# A minibinder interface on nucleoside 2-deoxyribosyltransferase

The target is nucleoside 2-deoxyribosyltransferase from Pseudomonadota.

Target sequence: MRRIYLAGPMTGLPQLNFPAFHAEAARLRALGYDVVNPAELNPNPNTSWQTCMRVDIRELVTCDAVAMLPGWTSSHGATLEHACAVQCGMEVVLASNILSPRQELGAERAEVCHA

Starting binder sequence: QSIKEELRQIPKEFLKKFGDSETEEEAKEAYEKYKKRIYEIKKELKEEELKELSEEERKELIEFFKSMYALMDKIDKFLFGHQ

The predicted pose of the binder on its target:
């Protein structure tokens, strides 16, 4: 697990829950993870939900894992992202369970193709 | 296993195309192609082939189709449940 997409509720929460997304992204980045934060992807509040979701899904499929923020089960966007991750065989975890720094197991990287 | 690898590439390719779409019509087209491909795969599968898989392979295939229908339900609602 190296590149993590954050998923969680936004609609109907104060400030679209952006403070929670930004705080968790900062925490995970401090642990050494490469974080895709949808609050950073779609900063314009006037962008349609459909356009935001398509941009989010485009980035989600580039990640190794999806980390779920609290309250995700009641969010249409987060549950869609969860379904995408499951169907693609991605690792799905609760963000709160990621407590350890990113570890390099061995010096060997995955198939390099083009780093 | 090559069948596992082939099956997992289909949703990845769809979601990349879906997310790269600039218009709702492009996204719907990607989804229709995805549905058609999945329907073809399901049509080609036979009950006897499913029974001849290892227990682990059969479990993975069943879970793949379960999660596929869940995803399709959500994508369908995303594209057609709101304007």
């Amino acid at each position: 697990m190296r590149r993590i997409y954050l998923a969680g509720p936004m609609t109907g929460l104060p400030q679209l829950n952006f403070p929670a997304f930004h705080a968790e992204a900062a925490r995970l980045r401090a642990l050494g993870y490469d974080v895709v934060n949808p609050a950073e992807l779609n900063p314009n509040p006037n962008t349609s939900w459909q356009t935001c979701m398509r941009v989010d899904i485009r980035e989600l499929v580039t990640c190794d894992a999806v980390a779920m923020l609290p309250g995700w089960t009641s969010s249409h966007g987060a549950t869609l992202e969860h379904a995408c991750a499951v169907q693609c065989g991605m690792e799905v975890v609760l963000a709160s369970n990621i407590l350890s720094p990113r570890q390099e197991l061995g010096a060997e990287r995955a198939e390099v193709c083009h780093a | 296993q090559s069948i596992k690898e082939e099956l997992r590439q289909i949703p990845k390719e769809f979601l990349k195309k879906f997310g790269d779409s600039e218009t709702e019509e492009e996204a719907k087209e990607a989804y229709e192609k995805y549905k058609k491909r999945i329907y073809e795969i399901k049509k080609e599968l036979k009950e006897e082939e499913l029974k001849e898989l290892s227990e682990e392979e059969r479990k993975e295939l069943i879970e793949f189709f379960k999660s596929m229908y869940a995803l399709m339900d959500k994508i369908d609602k995303f594209l057609f449940g709101h304007q």

All structures here are computed, and the effect of each change is inferred from the predicted interface rather than measured.

## Around target R54 and Q87

The first variant, S21A/E24W/F64W, is flagged for a predicted loss of affinity. In the binder's loop, A21 makes a backbone hydrogen bond to target R54, which S21 only grazes. W24, on helix 2, spreads over target W49, Q50 and R54. On helix 4, however, W64 largely gives up the packing of F64 against target Q87, and binder M68 loses its backbone hydrogen bond to that residue. The losses at Q87 may outweigh the new contacts, and the starting design remains the parent.

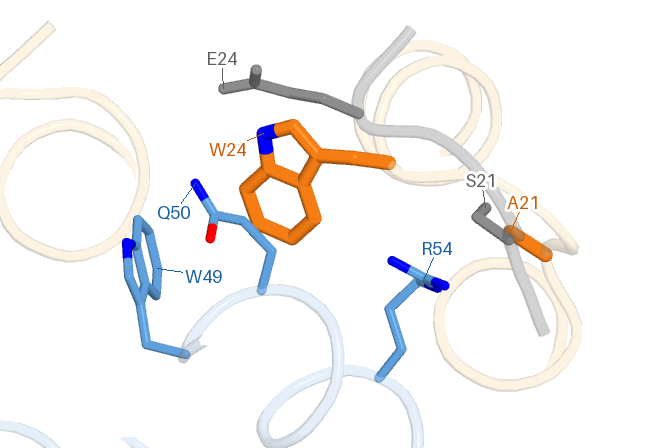
E24W and S21A near target W49, Q50 and R54, with old side chains in gray, new ones in orange and target residues in blue. These views use one predicted model apiece and draw its polar contacts as dashes; only those that persist from model to model count as bonds in the text.

Modelling says P11A/S67N greatly strengthens the interface. A11 packs against target Q87 as the proline does, but restores a backbone NH to helix 1, which may let it form more regularly. On helix 4, a hydrogen bond from S67 to target Q87 gives way to packing of N67 on target V86. Farther along, binder L79 settles against target W49 and Q50, while binder F78 shifts from target Q50 and M53 toward H76. The credit cannot be divided between the two changes, and both pass into the new parent.

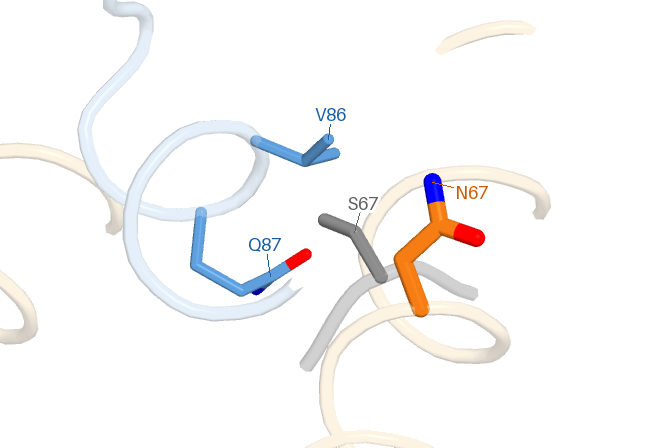
S67N beside target V86 and Q87.

E24Q/K66I appears inconsequential for predicted binding. Where E24 only brushes target R54, Q24 hydrogen-bonds to it and packs on target Q50, and binder E22 adds a backbone bond to R54. Position 66, on helix 4, has no lasting contact as either residue. Binder F18, F78 and L79 each give up a contact, perhaps offsetting the gains, and neither change is kept.

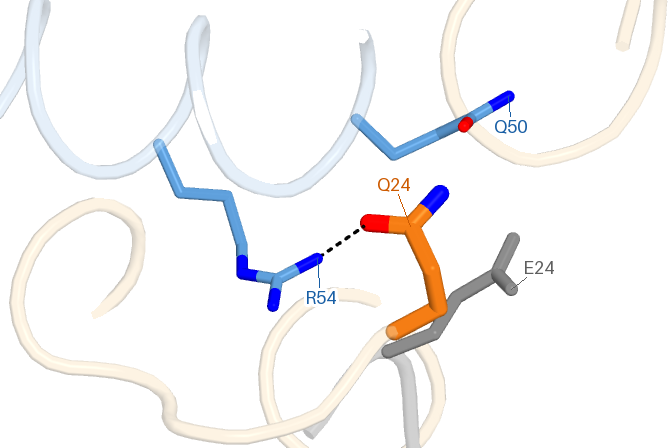
E24Q beside target Q50 and R54.

## The nonpolar surfaces at target W49 and V61

F78N/L79T raises a flag, with binding predicted to weaken. In the parent, near the end of helix 4, F78 lies against target W49 and H76, and L79 covers target W49, Q50, M53 and L80. The new asparagine retains only W49, and the threonine scarcely reaches Q50 and L80. Two small polar side chains probably bury this largely hydrophobic patch poorly, so the parent stands.

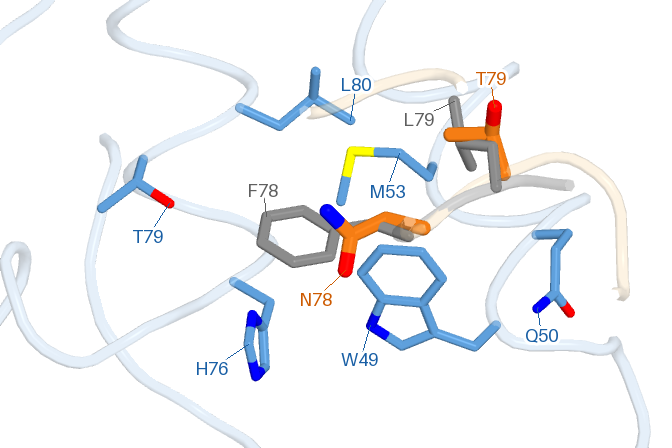
F78N and L79T with target W49, Q50, M53, H76, T79 and L80.

The model has L15N/M68R weakening the interface severely. In the parent, L15 on helix 1 sits among target I57, V61 and C84, and M68 on helix 4 makes a backbone hydrogen bond to target Q87. The variant has no reliably predicted binding arrangement, so its contacts cannot be read. An amide is costly to bury among nonpolar groups, and a charge at 68 could also disturb packing. Both changes are discarded.

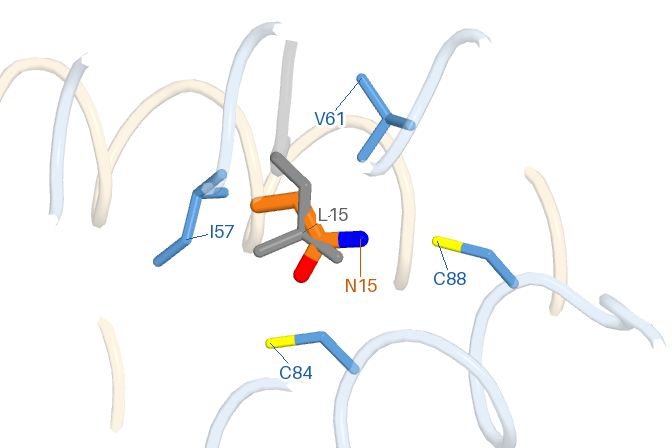
L15N with target I57, V61, C84 and C88.

K12Y/F78L looks neutral for computed binding. On helix 1, Y12 packs on target V61, whereas K12 packs on C88. L78 preserves the phenylalanine's contacts with target W49 and H76 and adds a backbone hydrogen bond to Q50. This suggests that an aliphatic side chain can serve at 78 about as well as a ring. The parent is unchanged.

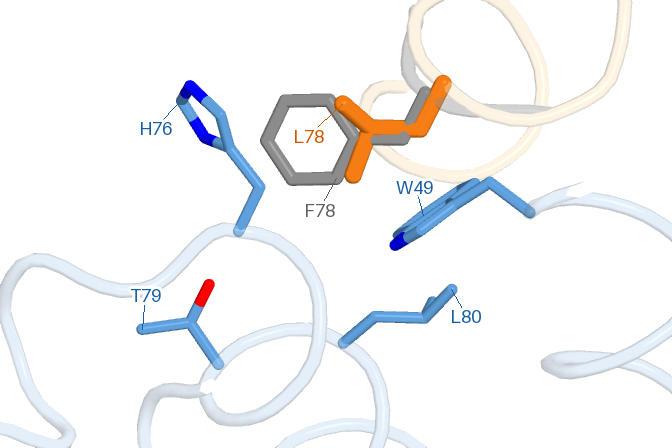
F78L with target W49, H76, T79 and L80.

## The rim at target C88 and R54, and the outlying surface

R8Q/T23N/E24Q is flagged for a predicted gain in affinity. On helix 1, Q8 keeps the arginine's packing on target C88 but leaves G89. Loop position 23 only skims target R54 with either residue. Q24 again packs on target Q50 and hydrogen-bonds to R54, with the backbone of binder E22 joining in. Binder K74 and I75 gain packing on target A83 and L80, respectively. Since E24Q gives no predicted gain alongside K66I, it cannot simply be credited here. All three changes enter the new parent.

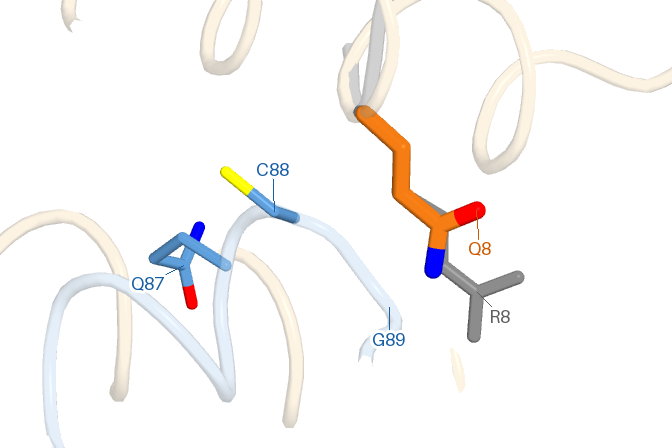
R8Q near target Q87, C88 and G89.

According to the model, K28R/M72F leaves the interface about as strong as before. Neither position 28 on helix 2 nor position 72 on helix 4 holds a contact with the target, before or after. Elsewhere, two backbone hydrogen bonds and one packing contact lapse while other packing appears, with no clear net effect. The changes are not retained.

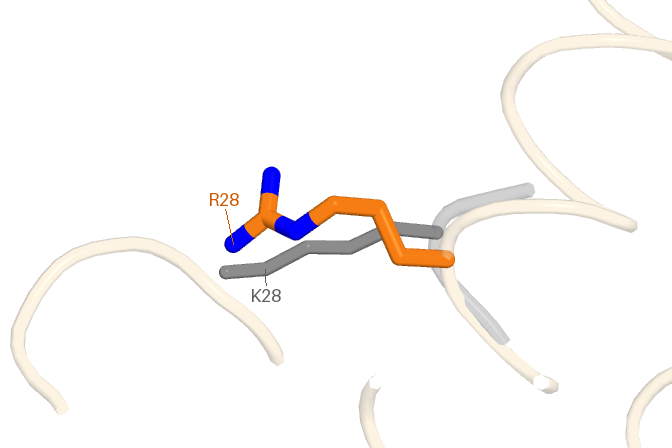
K28R, with no target residue near enough to be drawn.

F18I/Q24L appears detrimental to predicted binding. F18, on helix 1, packs on target I57, which the shorter isoleucine hardly reaches. L24 has no amide with which to bond to target R54, and it also leaves Q50. The backbone bonds from binder S21 and E22 to R54 disappear too. The variant seems to loosen both a hydrophobic contact and a polar network, and it is set aside.

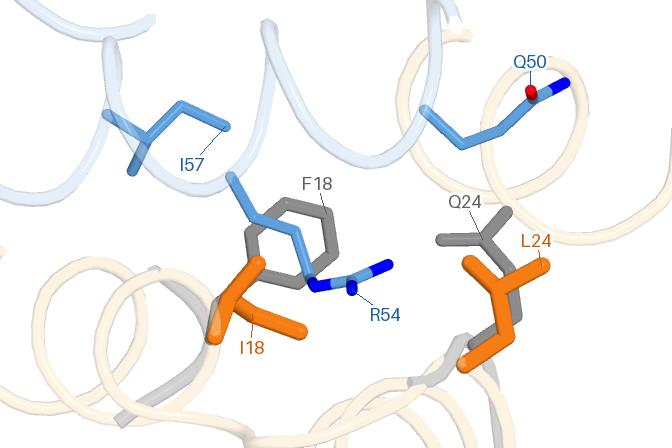
Q24L and F18I near target Q50, R54 and I57.

Q8D/E22R carries a flag for a computed loss of affinity. D8 still packs on target C88, and R22 keeps the backbone hydrogen bond to target R54. Binder I75 leaves target L80 while binder M68 gains packing on Q87, so the contacts explain little. An unfavorable charge at either position is conceivable. The parent stays.

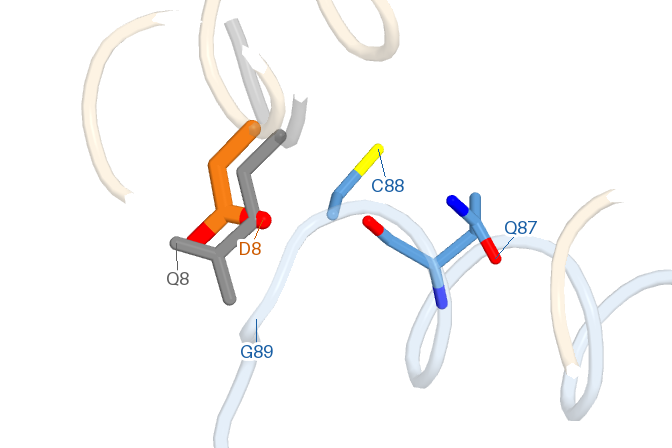
Q8D near target Q87, C88 and G89.

Modelling finds the interface essentially intact with E57Q/K59R. Both binder positions lie on helix 4 and make no sustained contact with the target in either form. Modest changes away from the interface would be expected to matter little, and these are not carried forward.

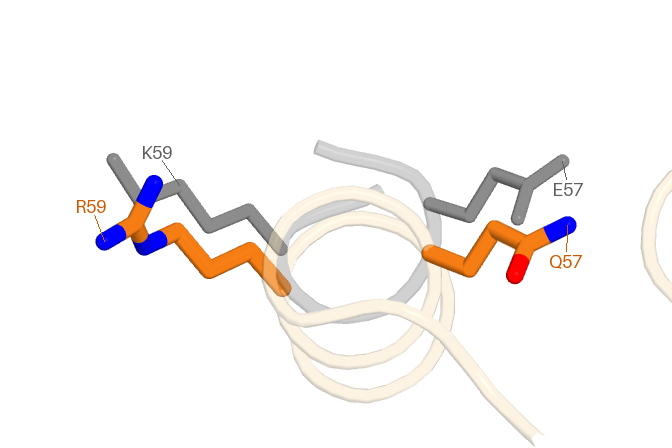
E57Q and K59R, with no target residue close enough to be shown.

## The faces at target L80 and V61

E22K/K74L seems to make little difference to predicted binding. K22 keeps the hydrogen bond to target R54, which runs through the backbone and needs no particular side chain. Its positive charge is evidently tolerated, so charge at 22 alone is a poor explanation for the result with Q8D/E22R. On helix 4, K74 packs on target T79, L80 and A83, and L74 holds the first two, presumably standing in for the lysine's hydrocarbon stem. The parent is retained.

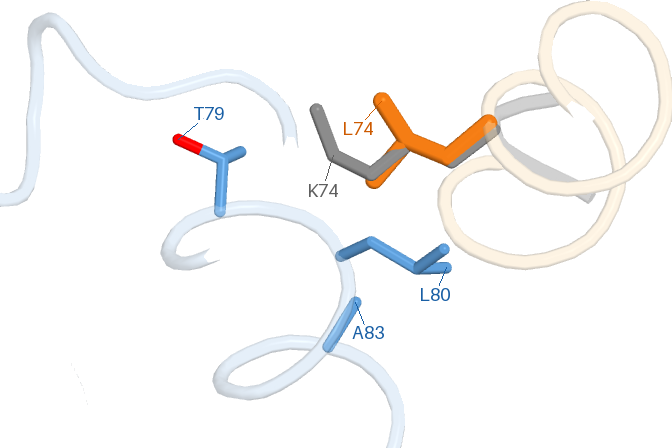
K74L against target T79, L80 and A83.

The flag on K12L/L15A/D20S is for a predicted drop in affinity. L12 adds target V61 to the lysine's contact with C88. A15, however, is too short to do more than graze target I57, V61 and C84, where leucine packs, and S20 loses the aspartate's contact with target R58. An underfilled hydrophobic site is a plausible cause, as is the removal of an acid beside an arginine. None of the three is kept.

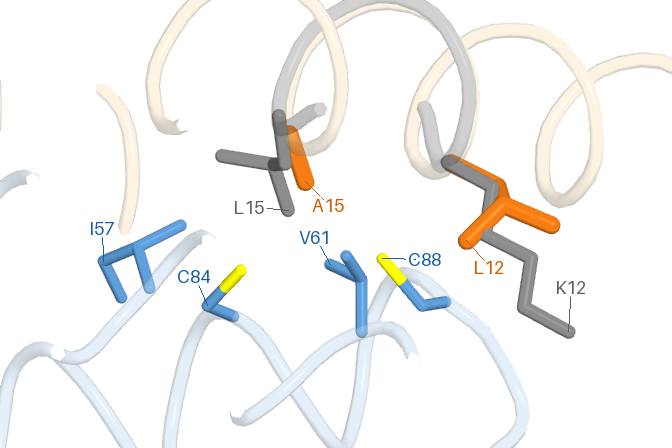
L15A and K12L with target I57, V61, C84 and C88.

The model says E5Q/K74L preserves the strength of the interface. Position 5, on helix 1, stays clear of the target with either residue. L74 this time packs only on target L80, losing the lysine's contacts with T79 and A83. A second neutral prediction with leucine suggests that the charge at 74 is dispensable, but the parent is not replaced.

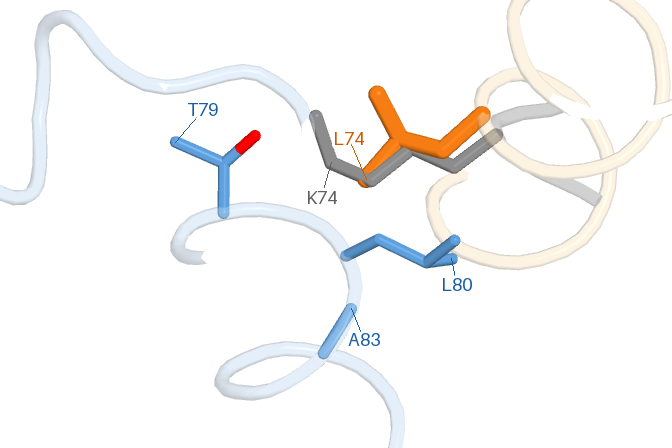
K74L beside target T79, L80 and A83.

K12I/K74D appears unfavorable for computed binding. I12 packs on target C88 just as lysine does. D74 abandons target T79 and A83 and only brushes L80, and the backbone hydrogen bonds of binder E22 and M68 lapse. A short carboxylate probably cannot supply the nonpolar surface that lysine and leucine offer, although a contribution from I12 cannot be excluded. The parent stands.

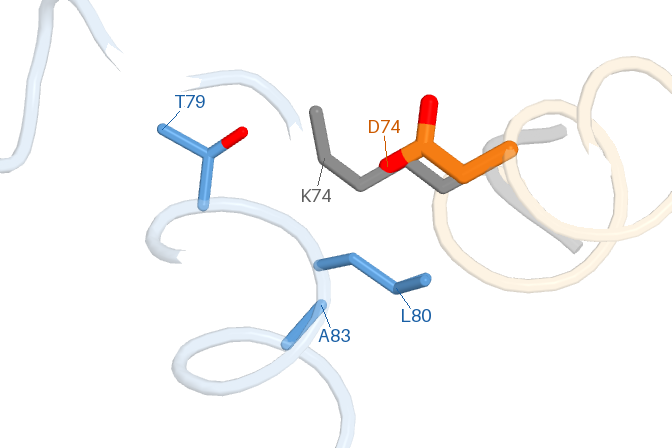
K74D near target T79, L80 and A83.

## Binder helices 1 and 4 along the target surface

A11L/N67S is flagged for a predicted loss of affinity. L11 reaches target C88 in addition to the alanine's partner, Q87. S67 gives up the asparagine's packing on target V86 and only skirts Q87, and binder M68 loses its backbone bond there. The result agrees with the earlier preference for A11 and N67 together, but again does not separate them. Both remain in the parent.

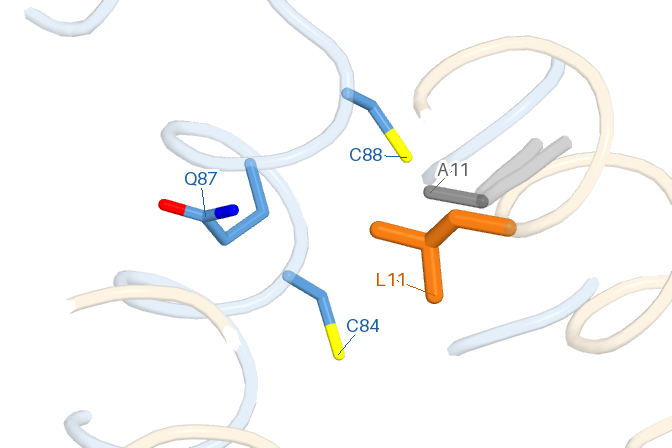
A11L beside target C84, Q87 and C88.

In the model, N23Q/K74W weakens the interface sharply. Q23 loses the faint contact of N23 with target R54. W74 keeps target L80 but turns from T79 and A83 toward W49 and H76. Contacts made by binder E22, Q24 and N67 also vanish, which suggests that the bulky indole may shift the binder as a whole. The variant is dropped.

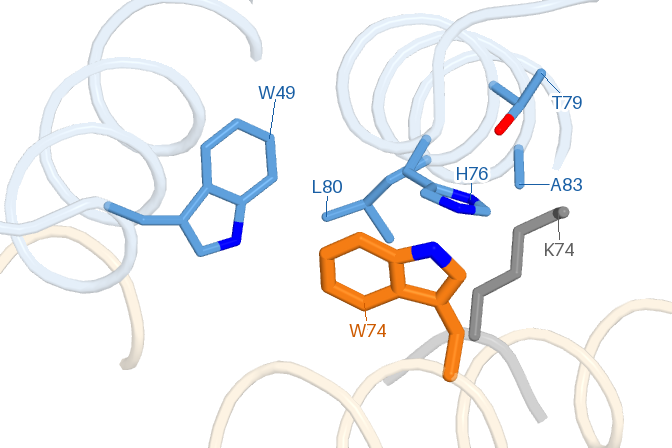
K74W among target W49, H76, T79, L80 and A83.

F64M/I75P looks strongly detrimental to predicted binding. M64 retains little of the phenylalanine's packing on target Q87, and P75 loses the isoleucine's contact with target L80. Binder N67, M68 and K74 lose contacts as well. Proline removes a backbone hydrogen bond within helix 4 and may distort this long binding surface, though the change at 64 could share the blame. Neither is kept.

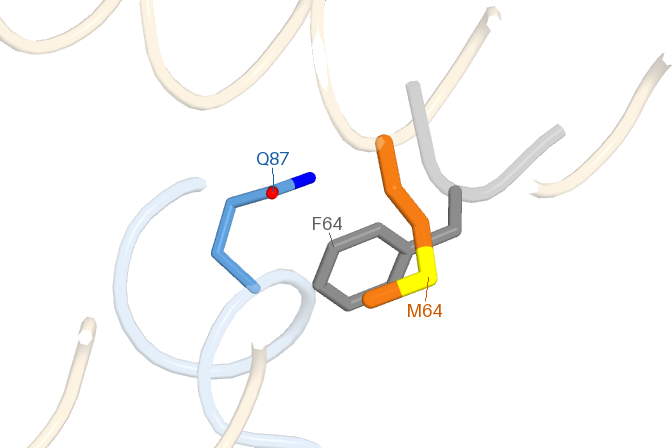
F64M beside target Q87.

Q8L/K12H is flagged as probably neutral for predicted affinity. L8 packs on target C88 as glutamine does. H12 keeps the lysine's contact with C88, packs on target V61 and hydrogen-bonds to its backbone, while binder I75 leaves target L80. The added contacts bring no clear predicted benefit, and the parent stays.

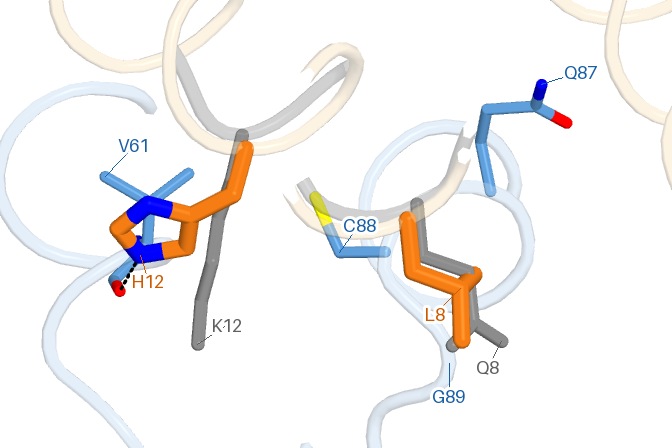
Q8L and K12H near target V61, Q87, C88 and G89.

## What the target asks of a binder

The best design carries R8Q/P11A/T23N/E24Q/S67N. It is predicted to bind far better than the starting design, and its interface is modelled with confidence.

Final binder sequence: QSIKEELQQIAKEFLKKFGDSENQEEAKEAYEKYKKRIYEIKKELKEEELKELSEEERKELIEFFKNMYALMDKIDKFLFGHQ

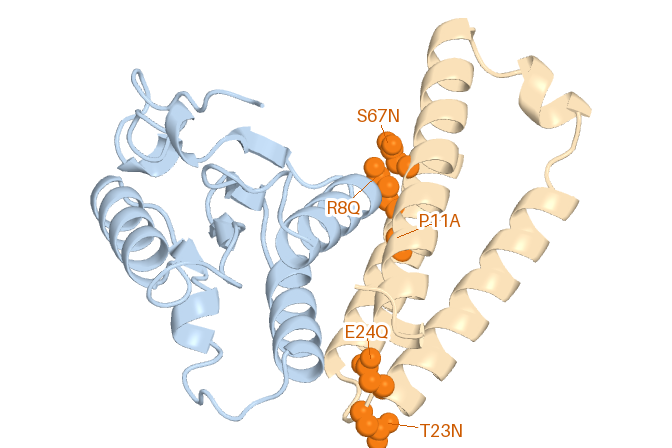
The final complex, with the target in pale blue, the binder in pale orange and side chains that differ from the start as orange spheres.

The predictions favor substantial hydrophobic side chains on helices 1 and 4, although changes made in groups leave each position's share uncertain. Binder L15 covers target I57, V61 and C84, with F18 also on I57. Binder L71, never varied, packs on target A83, C84 and Q87, and I75 meets L80. Position 78 accepts phenylalanine or leucine against target W49, preferably with L79 beside it. Position 74 suits the aliphatic stem of lysine or leucine against target L80.

Around target V86 and Q87, the predictions favor A11 together with N67, the pair behind the largest computed gain, with F64 and M68 retained. At the polar rim, they favor Q24 and the loop backbone bonding to target R54, and D20 beside target R58. Binder positions 8, 12 and 22 tolerate some variety.

The changes to avoid are those seen in variants with weaker predicted binding: small or polar residues at 15, polar residues at both 78 and 79, aspartate or tryptophan at 74, proline at 75, and replacements that lose the packing of F18 or F64. Extra contacts alone do not reliably improve the prediction.